# Mutating an antibody Fv against a bacterial YCII-related domain-containing protein

The target was a bacterial YCII-related domain-containing protein: MQFLIFLYDATDAGAQERRARIRPDHLKRAEHFQHANHLLIGGALLNDAGDVIGSAAAIQFDTRAELDEWFNTDPYKLGNVWARMEVHNFRVAPHYNIQPIIKETH

The starting Fv, with each chain numbered sequentially: VH: QVQLVQSGAEVKKPGSSVKVSCKASGYDITDYFISWVRQAPGQGLEWIGGIIDALDIINYNAKFQGRVTITVDKSTTTAYMELSSLRSEDTAVYFCARSDPMTPGLGLDVWGQGTTVTVSS VL: DIQMTQSPSSLSASVGDRVTITCKASQSISKFVAWYQQKPGKAPKFLIYANERDSSGVPDRFSGSGSGTDFTLTISSLQPEDFATYFCQQAFDLPLTFGQGTKLEIK

Structure prediction before any mutation:
């Protein structure tokens, strides 16, 4: 299942500092999901002034519940960087050559 | 060998506070999600809150918000849970436990031995 | 909050029996469930997470199954040391929540 998601940052005075502090750990986790072909594209959501107001991604999982867990336990969610996730069912256009999810065995 | 070692049993009066410690051997706890969980006599398990100290991430169960403070002393790599305004219903065994925030989900893979806190009038 | 409902609350069985303990989540949590064994006066011991046994020497008679809302812990051949209370825990979202426990007693 593929999703287009928008993740909106908290708006309190400390939110930008929390994002900057937590960002290295968030990116490390994002890299893991990208290498497993879960995260297809991700980036910062900007306002017209170029300020970061959240994140956006195209992401794939077998189920919606797996997406919800991904959000619930991300360092940005645990650290109150992301206040909410807006989720759209999505279909990537055929020419992007999307690879299937890599299932890690233990 | 990975272990979480907790402070000893406490007997407290209603209205006082208790501070329980949890120290890891064999690793630095500041990068892990360290949870506090309690078990009243004959009861199930109740999550109090948790911390990832390296990221200044702290989450409390709303039931305890305002009475609980979870901290880590970086110099000793020791986690603490302080519960204030104690009541008789706070009598329980208090556990620390960890999960790896890089692993999907929040399973608690290592537990401390528990600290018995008795609140009696 | 996600409620975890465990069944049965107690169970009597003999050595060698196959034992099944179930847990139901109040919403879909995929496979993000943990199972613990707790003996009297001891801390919970981590057994199974996401249907995989912990590598720290959990016997292969313990297995987990299920996804979505319905989860099962199975002990394929009960041993005397398996007397304990067993808990499920959802690892999906905060606050972390636990089943009420299943006390396993030998006949």

The structures and effects on binding described here were all predicted, so they are plausible estimates rather than measurements.

## 1. VH F33Y

With VH F33Y, the Fv was predicted to bind better than the starting design. The phenylalanine in CDR-H1 had made no consistent contact, whereas the tyrosine rested against target L78. No hydrogen bond to the target appeared, so the hydroxyl may have helped by settling the ring against the leucine. This design became the reference.

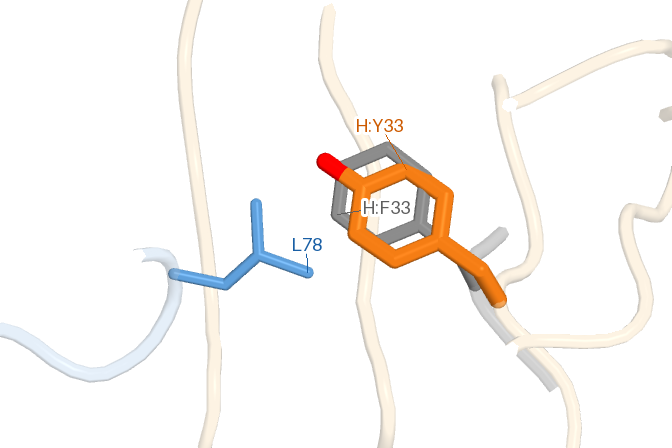
VH F33Y beside target L78, with the old side chain in gray, the new one in orange and the target residue in blue. Dashes in these pictures mark polar contacts in a single prediction; a bond that most other predictions lack is treated as absent in the text.

## 2. VH Y33I/L55E/M102T

The VH Y33I/L55E/M102T design was predicted to bind far worse than the reference. VH I33 only grazed target L78. In CDR-H2, VH E55 lost the leucine's backbone hydrogen bond to target R21 and its packing against D25, plausibly because glutamate and aspartate repel. In CDR-H3, VH T102 kept target K28 but lost R29. New contacts elsewhere, including a salt bridge from VH D31 to target K28, did not compensate, and the mutations were dropped.

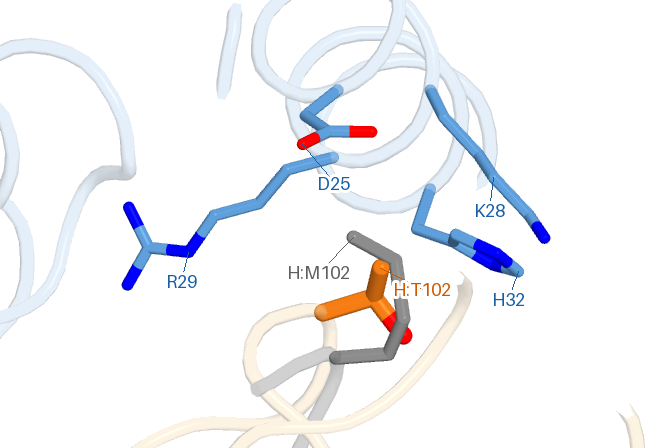
VH M102T with target D25, K28, R29 and H32.

## 3. VH G107R/L108M and VL E52K

Combining VH G107R/L108M with VL E52K made predicted binding worse. Neither CDR-H3 position engaged the target consistently, before or after. In CDR-L2, VL residue 52 merely traded a glancing contact with target T105 for one with E104. The contacts did not explain the loss, and the reference stood.

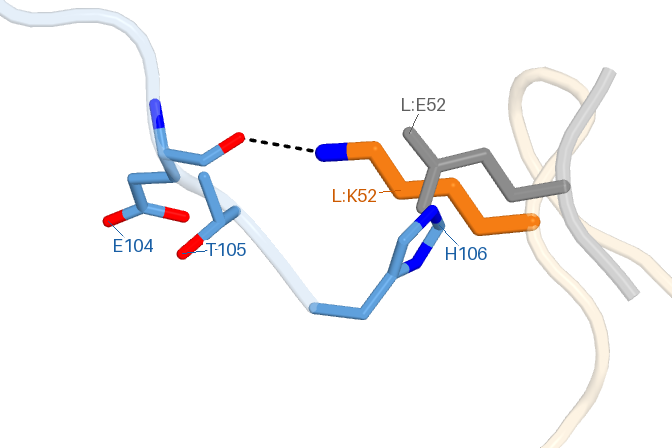
VL E52K near target E104, T105 and H106.

## 4. VH I57L

VH I57L alone was predicted to bind far worse. The CDR-H2 isoleucine had nestled among target I22, P75, L78 and G79, a largely nonpolar patch. Leucine lost I22 while keeping the rest, and an added contact between VL E52 and target H106 did not rescue it. Since the side chains are isomers, the penalty probably reflected shape, with isoleucine fitting the patch more closely. Isoleucine stayed.

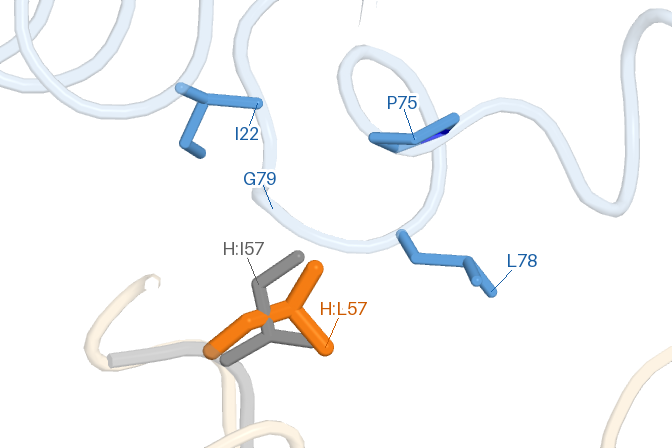
VH I57L among target I22, P75, L78 and G79.

## 5. VH I57P/G105E and VL S30T

The design carrying VH I57P/G105E and VL S30T was predicted to bind far worse and was discarded. It could not be placed reliably on the target, so its contacts were unknown. In the reference, VH I57 filled the nonpolar patch, the VH G105 backbone hydrogen-bonded to target E69, and VL S30 skimmed target T63, A65 and E66. Proline may have distorted CDR-H2, and glutamate may have been repelled by target E69, but neither effect was isolated.

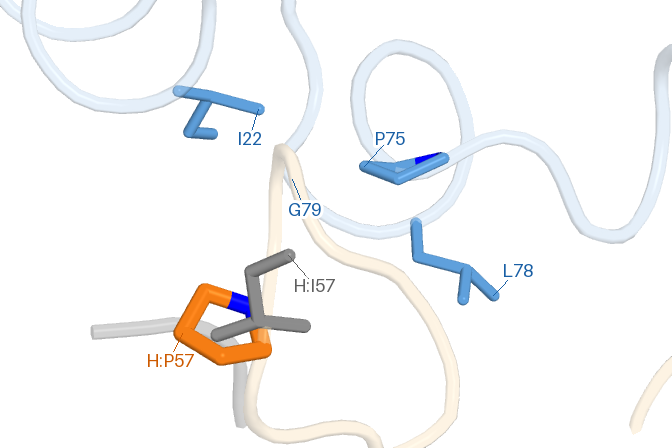
VH I57P laid onto the reference pose, with target I22, P75, L78 and G79.

## 6. VH I34V/G107P and VL E52K

Predicted binding improved with VH I34V/G107P and VL E52K. VL K52 lay against target H106, where the glutamate had only brushed T105. Neither VH position had a lasting target contact in either design, although proline could have stiffened CDR-H3 in a useful conformation. VL E52K had also been part of the unsuccessful design 3, so the gain could not be assigned to the lysine alone. All three mutations entered the reference.

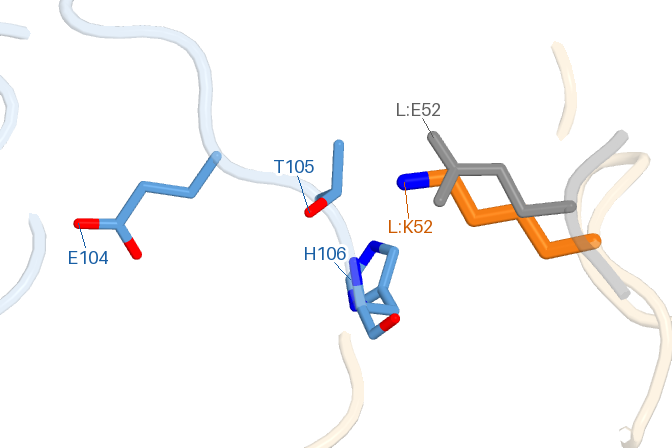
VL E52K alongside target E104, T105 and H106.

## 7. VH L55V

VH L55V was predicted to bind worse than the new reference. Valine preserved the backbone hydrogen bond to target R21 and the contact with D25, and it also reached I22. VH M102 meanwhile gained contacts with target K28 and R29. Nothing in these changes accounted for the decline, and leucine was retained.

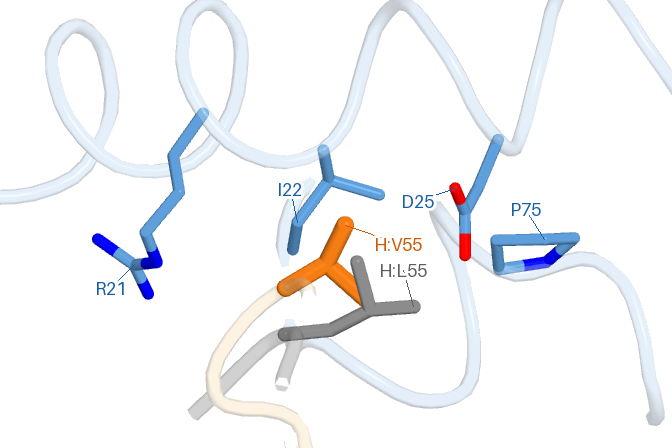
VH L55V with target R21, I22, D25 and P75.

## 8. VL F32R/F92Q/D93T

With VL F32R/F92Q/D93T, the Fv was predicted to bind much worse, and no dependable binding geometry emerged. In the reference, VL F32 of CDR-L1 lay over target E66 and E69. In CDR-L3, VL F92 covered target A65, D68 and E69 and made a backbone hydrogen bond to N72, which VL D93 also contacted. Polar replacements might seem suited to this acidic helix, but the rings probably supplied broad packing surfaces that flexible side chains could not. The reference was unchanged.

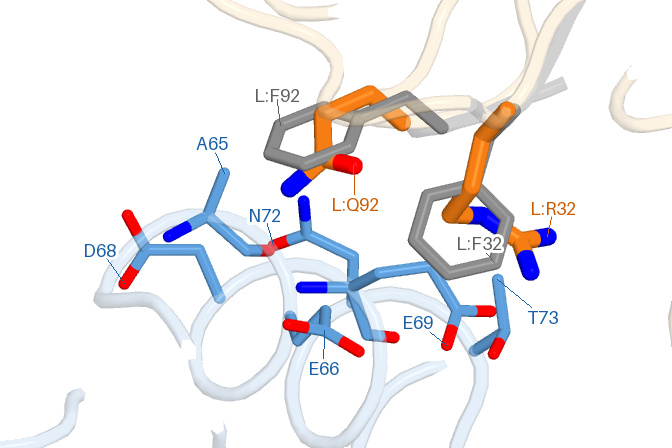
VL F92Q and F32R superposed on the reference pose, with target A65, E66, D68, E69, N72 and T73.

## 9. VH G105T and VL I29Y/F32K

VH G105T together with VL I29Y/F32K gave far worse predicted binding. VH T105 lost the glycine's backbone hydrogen bond to target E69 and only grazed T73. VL K32 kept target E69 but lost E66, while VL residue 29 remained at the fringe of target A65.

Although VL S30 gained a hydrogen bond to target E69, VH Y33 and VH L106 came away from target L78 and T73, respectively. That suggested a wider shift, perhaps because the loop needed glycine at VH 105. None of these mutations was kept.

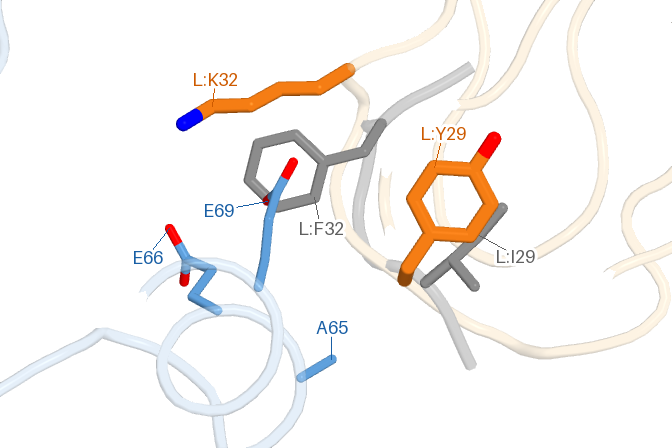
VL F32K and I29Y beside target A65, E66 and E69.

## 10. VH L55F

The VH L55F design was predicted to bind far worse. Like leucine, phenylalanine made the backbone hydrogen bond to target R21 and sat against D25, while VH M102 picked up target K28 and R29. The contacts offered no explanation, though the rigid ring may have fitted less comfortably. The reference kept its leucine.

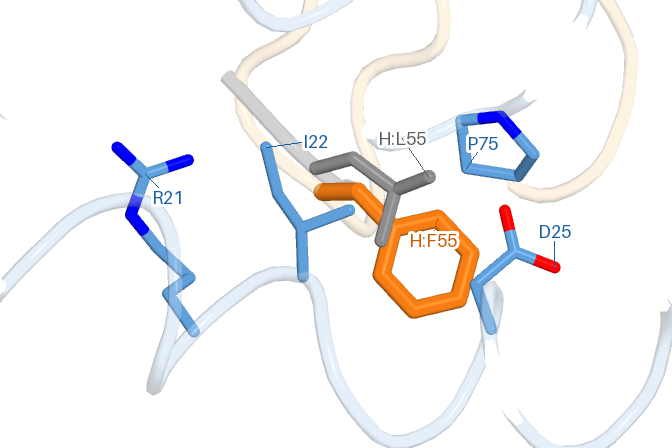
VH L55F with target R21, I22, D25 and P75.

## 11. VH N59S and VL S30Y/D93T

Predicted binding was much worse for VH N59S with VL S30Y/D93T, and the Fv's position on the target became uncertain. Previously, VH N59 in CDR-H2 had hydrogen-bonded to the backbone of target L78, VL S30 had lightly touched target T63, A65 and E66, and VL D93 had leaned on target N72. Serine may have been too short for that bond, or tyrosine too bulky for its site. VL D93T, shared with design 8, was also a suspect. The design was set aside.

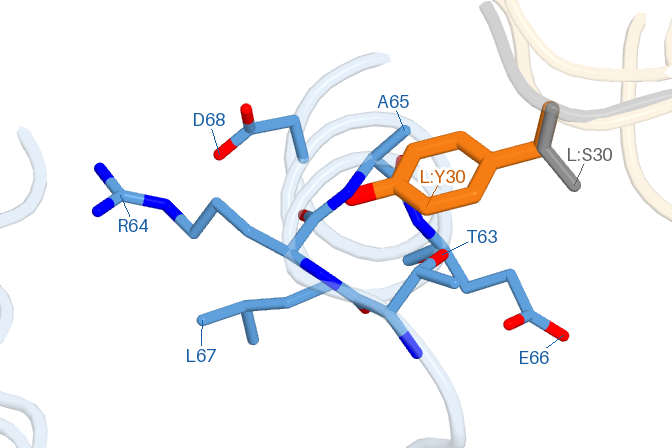
VL S30Y laid onto the reference pose, with target T63, R64, A65, E66, L67 and D68.

## 12. VH P101Y

VH P101Y was predicted to bind better and became the reference. The CDR-H3 proline had no persistent target contact. Tyrosine hydrogen-bonded to target D25, packed against D25 and P75, and made a backbone hydrogen bond to R29. Nearby, VH L55 gained target I22, and VH M102 gained target D25 and K28. Tyrosine seemed well matched to this mixed surface, offering a ring for the proline and a hydroxyl for the carboxylate.

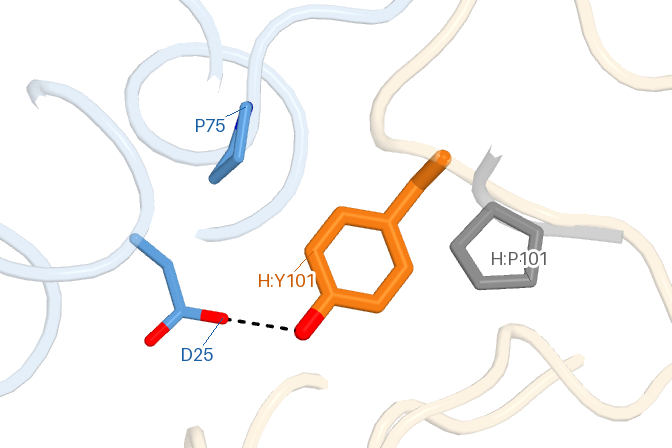
VH P101Y with target D25 and P75.

## 13. VH L55F

Repeated in the presence of VH Y101, VH L55F was predicted to bind worse. The backbone hydrogen bond to target R21 and the packing against I22 and D25 survived, but VH M102 lost target D25. That loss had not occurred in design 10, so a poorer fit of the ring itself seemed the likelier common cause. Leucine again stayed.

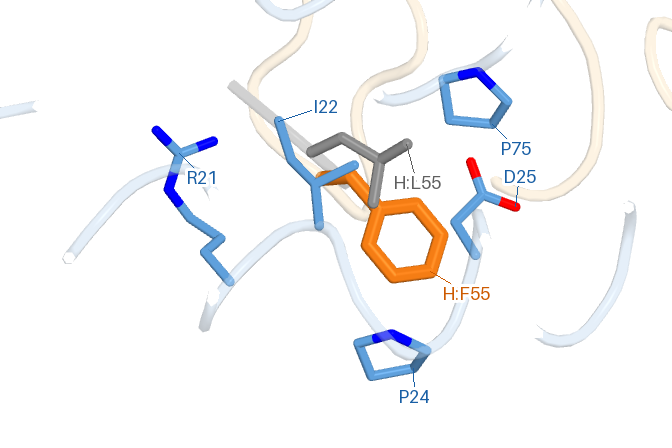
VH L55F among target R21, I22, P24, D25 and P75.

## 14. VH I57S/T103S and VL F32Y

The combination of VH I57S/T103S and VL F32Y was predicted to bind far worse. VH S57 lost target P75 and kept only faint contact with I22, L78 and G79. VH residue 103 remained unengaged, and VL Y32 covered target E66 and E69 as phenylalanine had. Leaving the nonpolar patch to a small polar side chain was the likeliest cause, consistent with the sensitivity seen in design 4. New contacts from VH I52 to target L78 and VL K52 to target H106 were not enough, and the reference held.

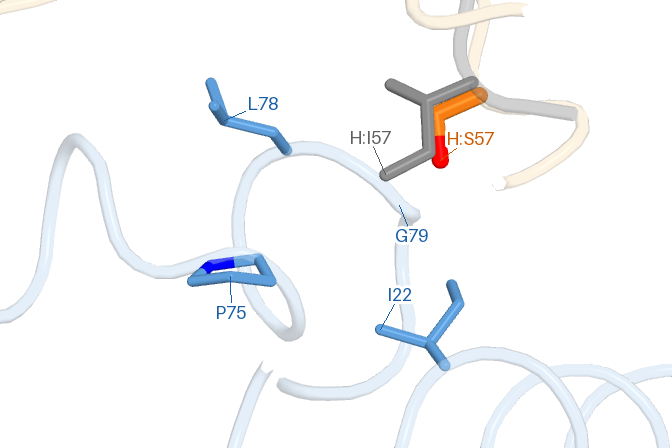
VH I57S with target I22, P75, L78 and G79.

## 15. VH Y33A

VH Y33A made predicted binding far worse. Alanine no longer reached target L78, and VH Y101 lost its backbone hydrogen bond to target R29, suggesting that the VH Y33 ring also supported CDR-H3. A new hydrogen bond from VL K52 to the backbone of target E104 did not offset this, so tyrosine remained.

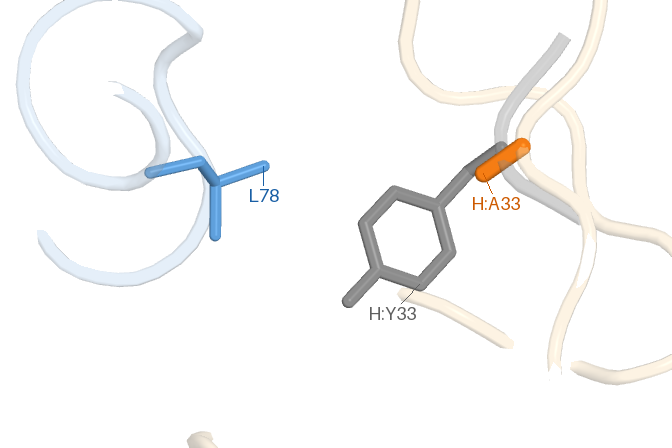
VH Y33A beside target L78.

## 16. VL F92V

With VL F92V, the Fv was predicted to bind worse. Valine still met target E69 but gave up A65, D68 and the backbone hydrogen bond to N72. It was apparently too short to span successive helical turns as the ring had, and the mutation was not kept.

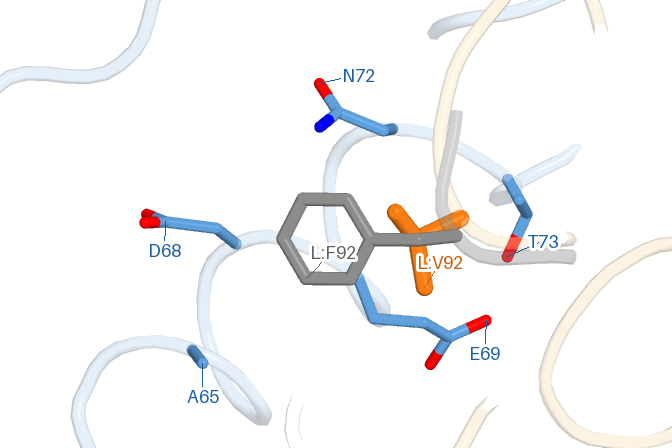
VL F92V with target A65, D68, E69, N72 and T73.

## 17. VH I57V/M102Q/L106Y

The VH I57V/M102Q/L106Y design was predicted to bind worse. VH V57 lost target P75 but held the rest of the patch. VH Q102 exchanged methionine's packing along target D25, K28 and R29 for a hydrogen bond to D25. VH Y106 kept target T73 and added L78, possibly displacing VH Y33, which lost that contact. VH Y101 also lost its backbone bond to target R29. No single mutation could be blamed, and all were dropped.

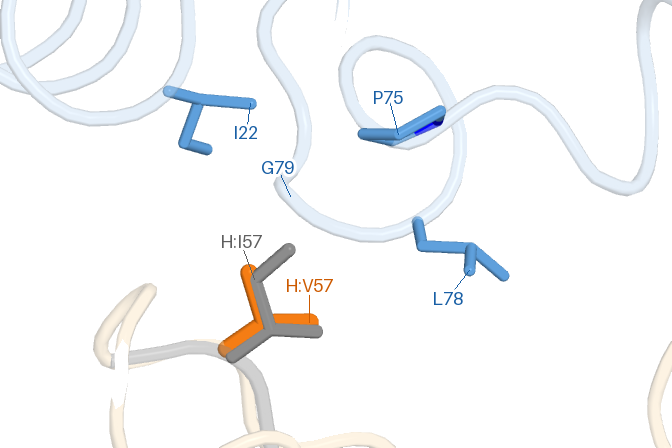
VH I57V among target I22, P75, L78 and G79.

## 18. VH D31S/D56E/T103K

VH D31S/D56E/T103K was predicted to bind better and was carried forward. In the reference, VH D56 of CDR-H2 touched target R21 without the salt bridge seen in the starting design. Glutamate made both the contact and the bridge, plausibly through its longer reach. VH residue 31 had no stable contact before or after, VH K103 just reached target R29, and VL K52 regained target H106. The salt bridge was an attractive explanation, but it was not tested alone.

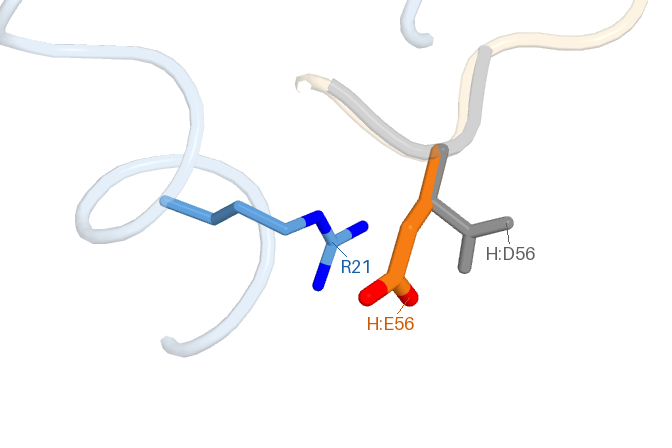
VH D56E beside target R21.

## The final design and what the predictions favored

Design 18 was the best overall and was predicted to bind far better than the start, with a confidently modelled interface. It carried VH D31S/F33Y/I34V/D56E/P101Y/T103K/G107P and VL E52K.

Its sequence: VH: QVQLVQSGAEVKKPGSSVKVSCKASGYDITSYYVSWVRQAPGQGLEWIGGIIDALEIINYNAKFQGRVTITVDKSTTTAYMELSSLRSEDTAVYFCARSDYMKPGLPLDVWGQGTTVTVSS VL: DIQMTQSPSSLSASVGDRVTITCKASQSISKFVAWYQQKPGKAPKFLIYANKRDSSGVPDRFSGSGSGTDFTLTISSLQPEDFATYFCQQAFDLPLTFGQGTKLEIK

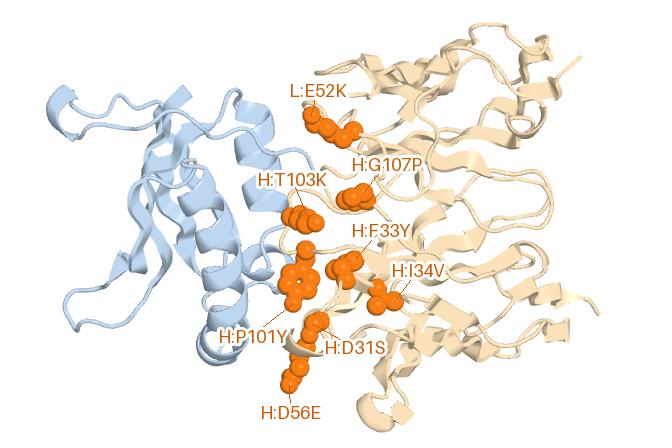
The final complex, with the target in pale blue, the Fv in pale orange and side chains that differ from the start as orange spheres.

At the target's nonpolar patch of I22, P75, L78 and G79, the predictions favored isoleucine specifically at VH 57 and tyrosine at VH 33, with VH N59 bonding to the target backbone. Along the target helix from R21 to R29, they favored leucine at VH 55 and tyrosine at VH 101. Glutamate at VH 56 and methionine at VH 102 also seemed to suit it, on evidence from combined mutations only. Against the acidic target helix around E69, they favored phenylalanine at VL 92 and, less certainly, an aromatic ring at VL 32 and glycine at VH 105.

The predictions argued against shrinking the rings at VH 33 or VL 92 and against reshaping VH 55 or 57, even conservatively. Designs that replaced the VL 32 ring with a positive charge also fared poorly, despite the nearby acids. Overall, the predictions favored closely fitted aliphatic and aromatic side chains, with polar bonds added where that packing was preserved.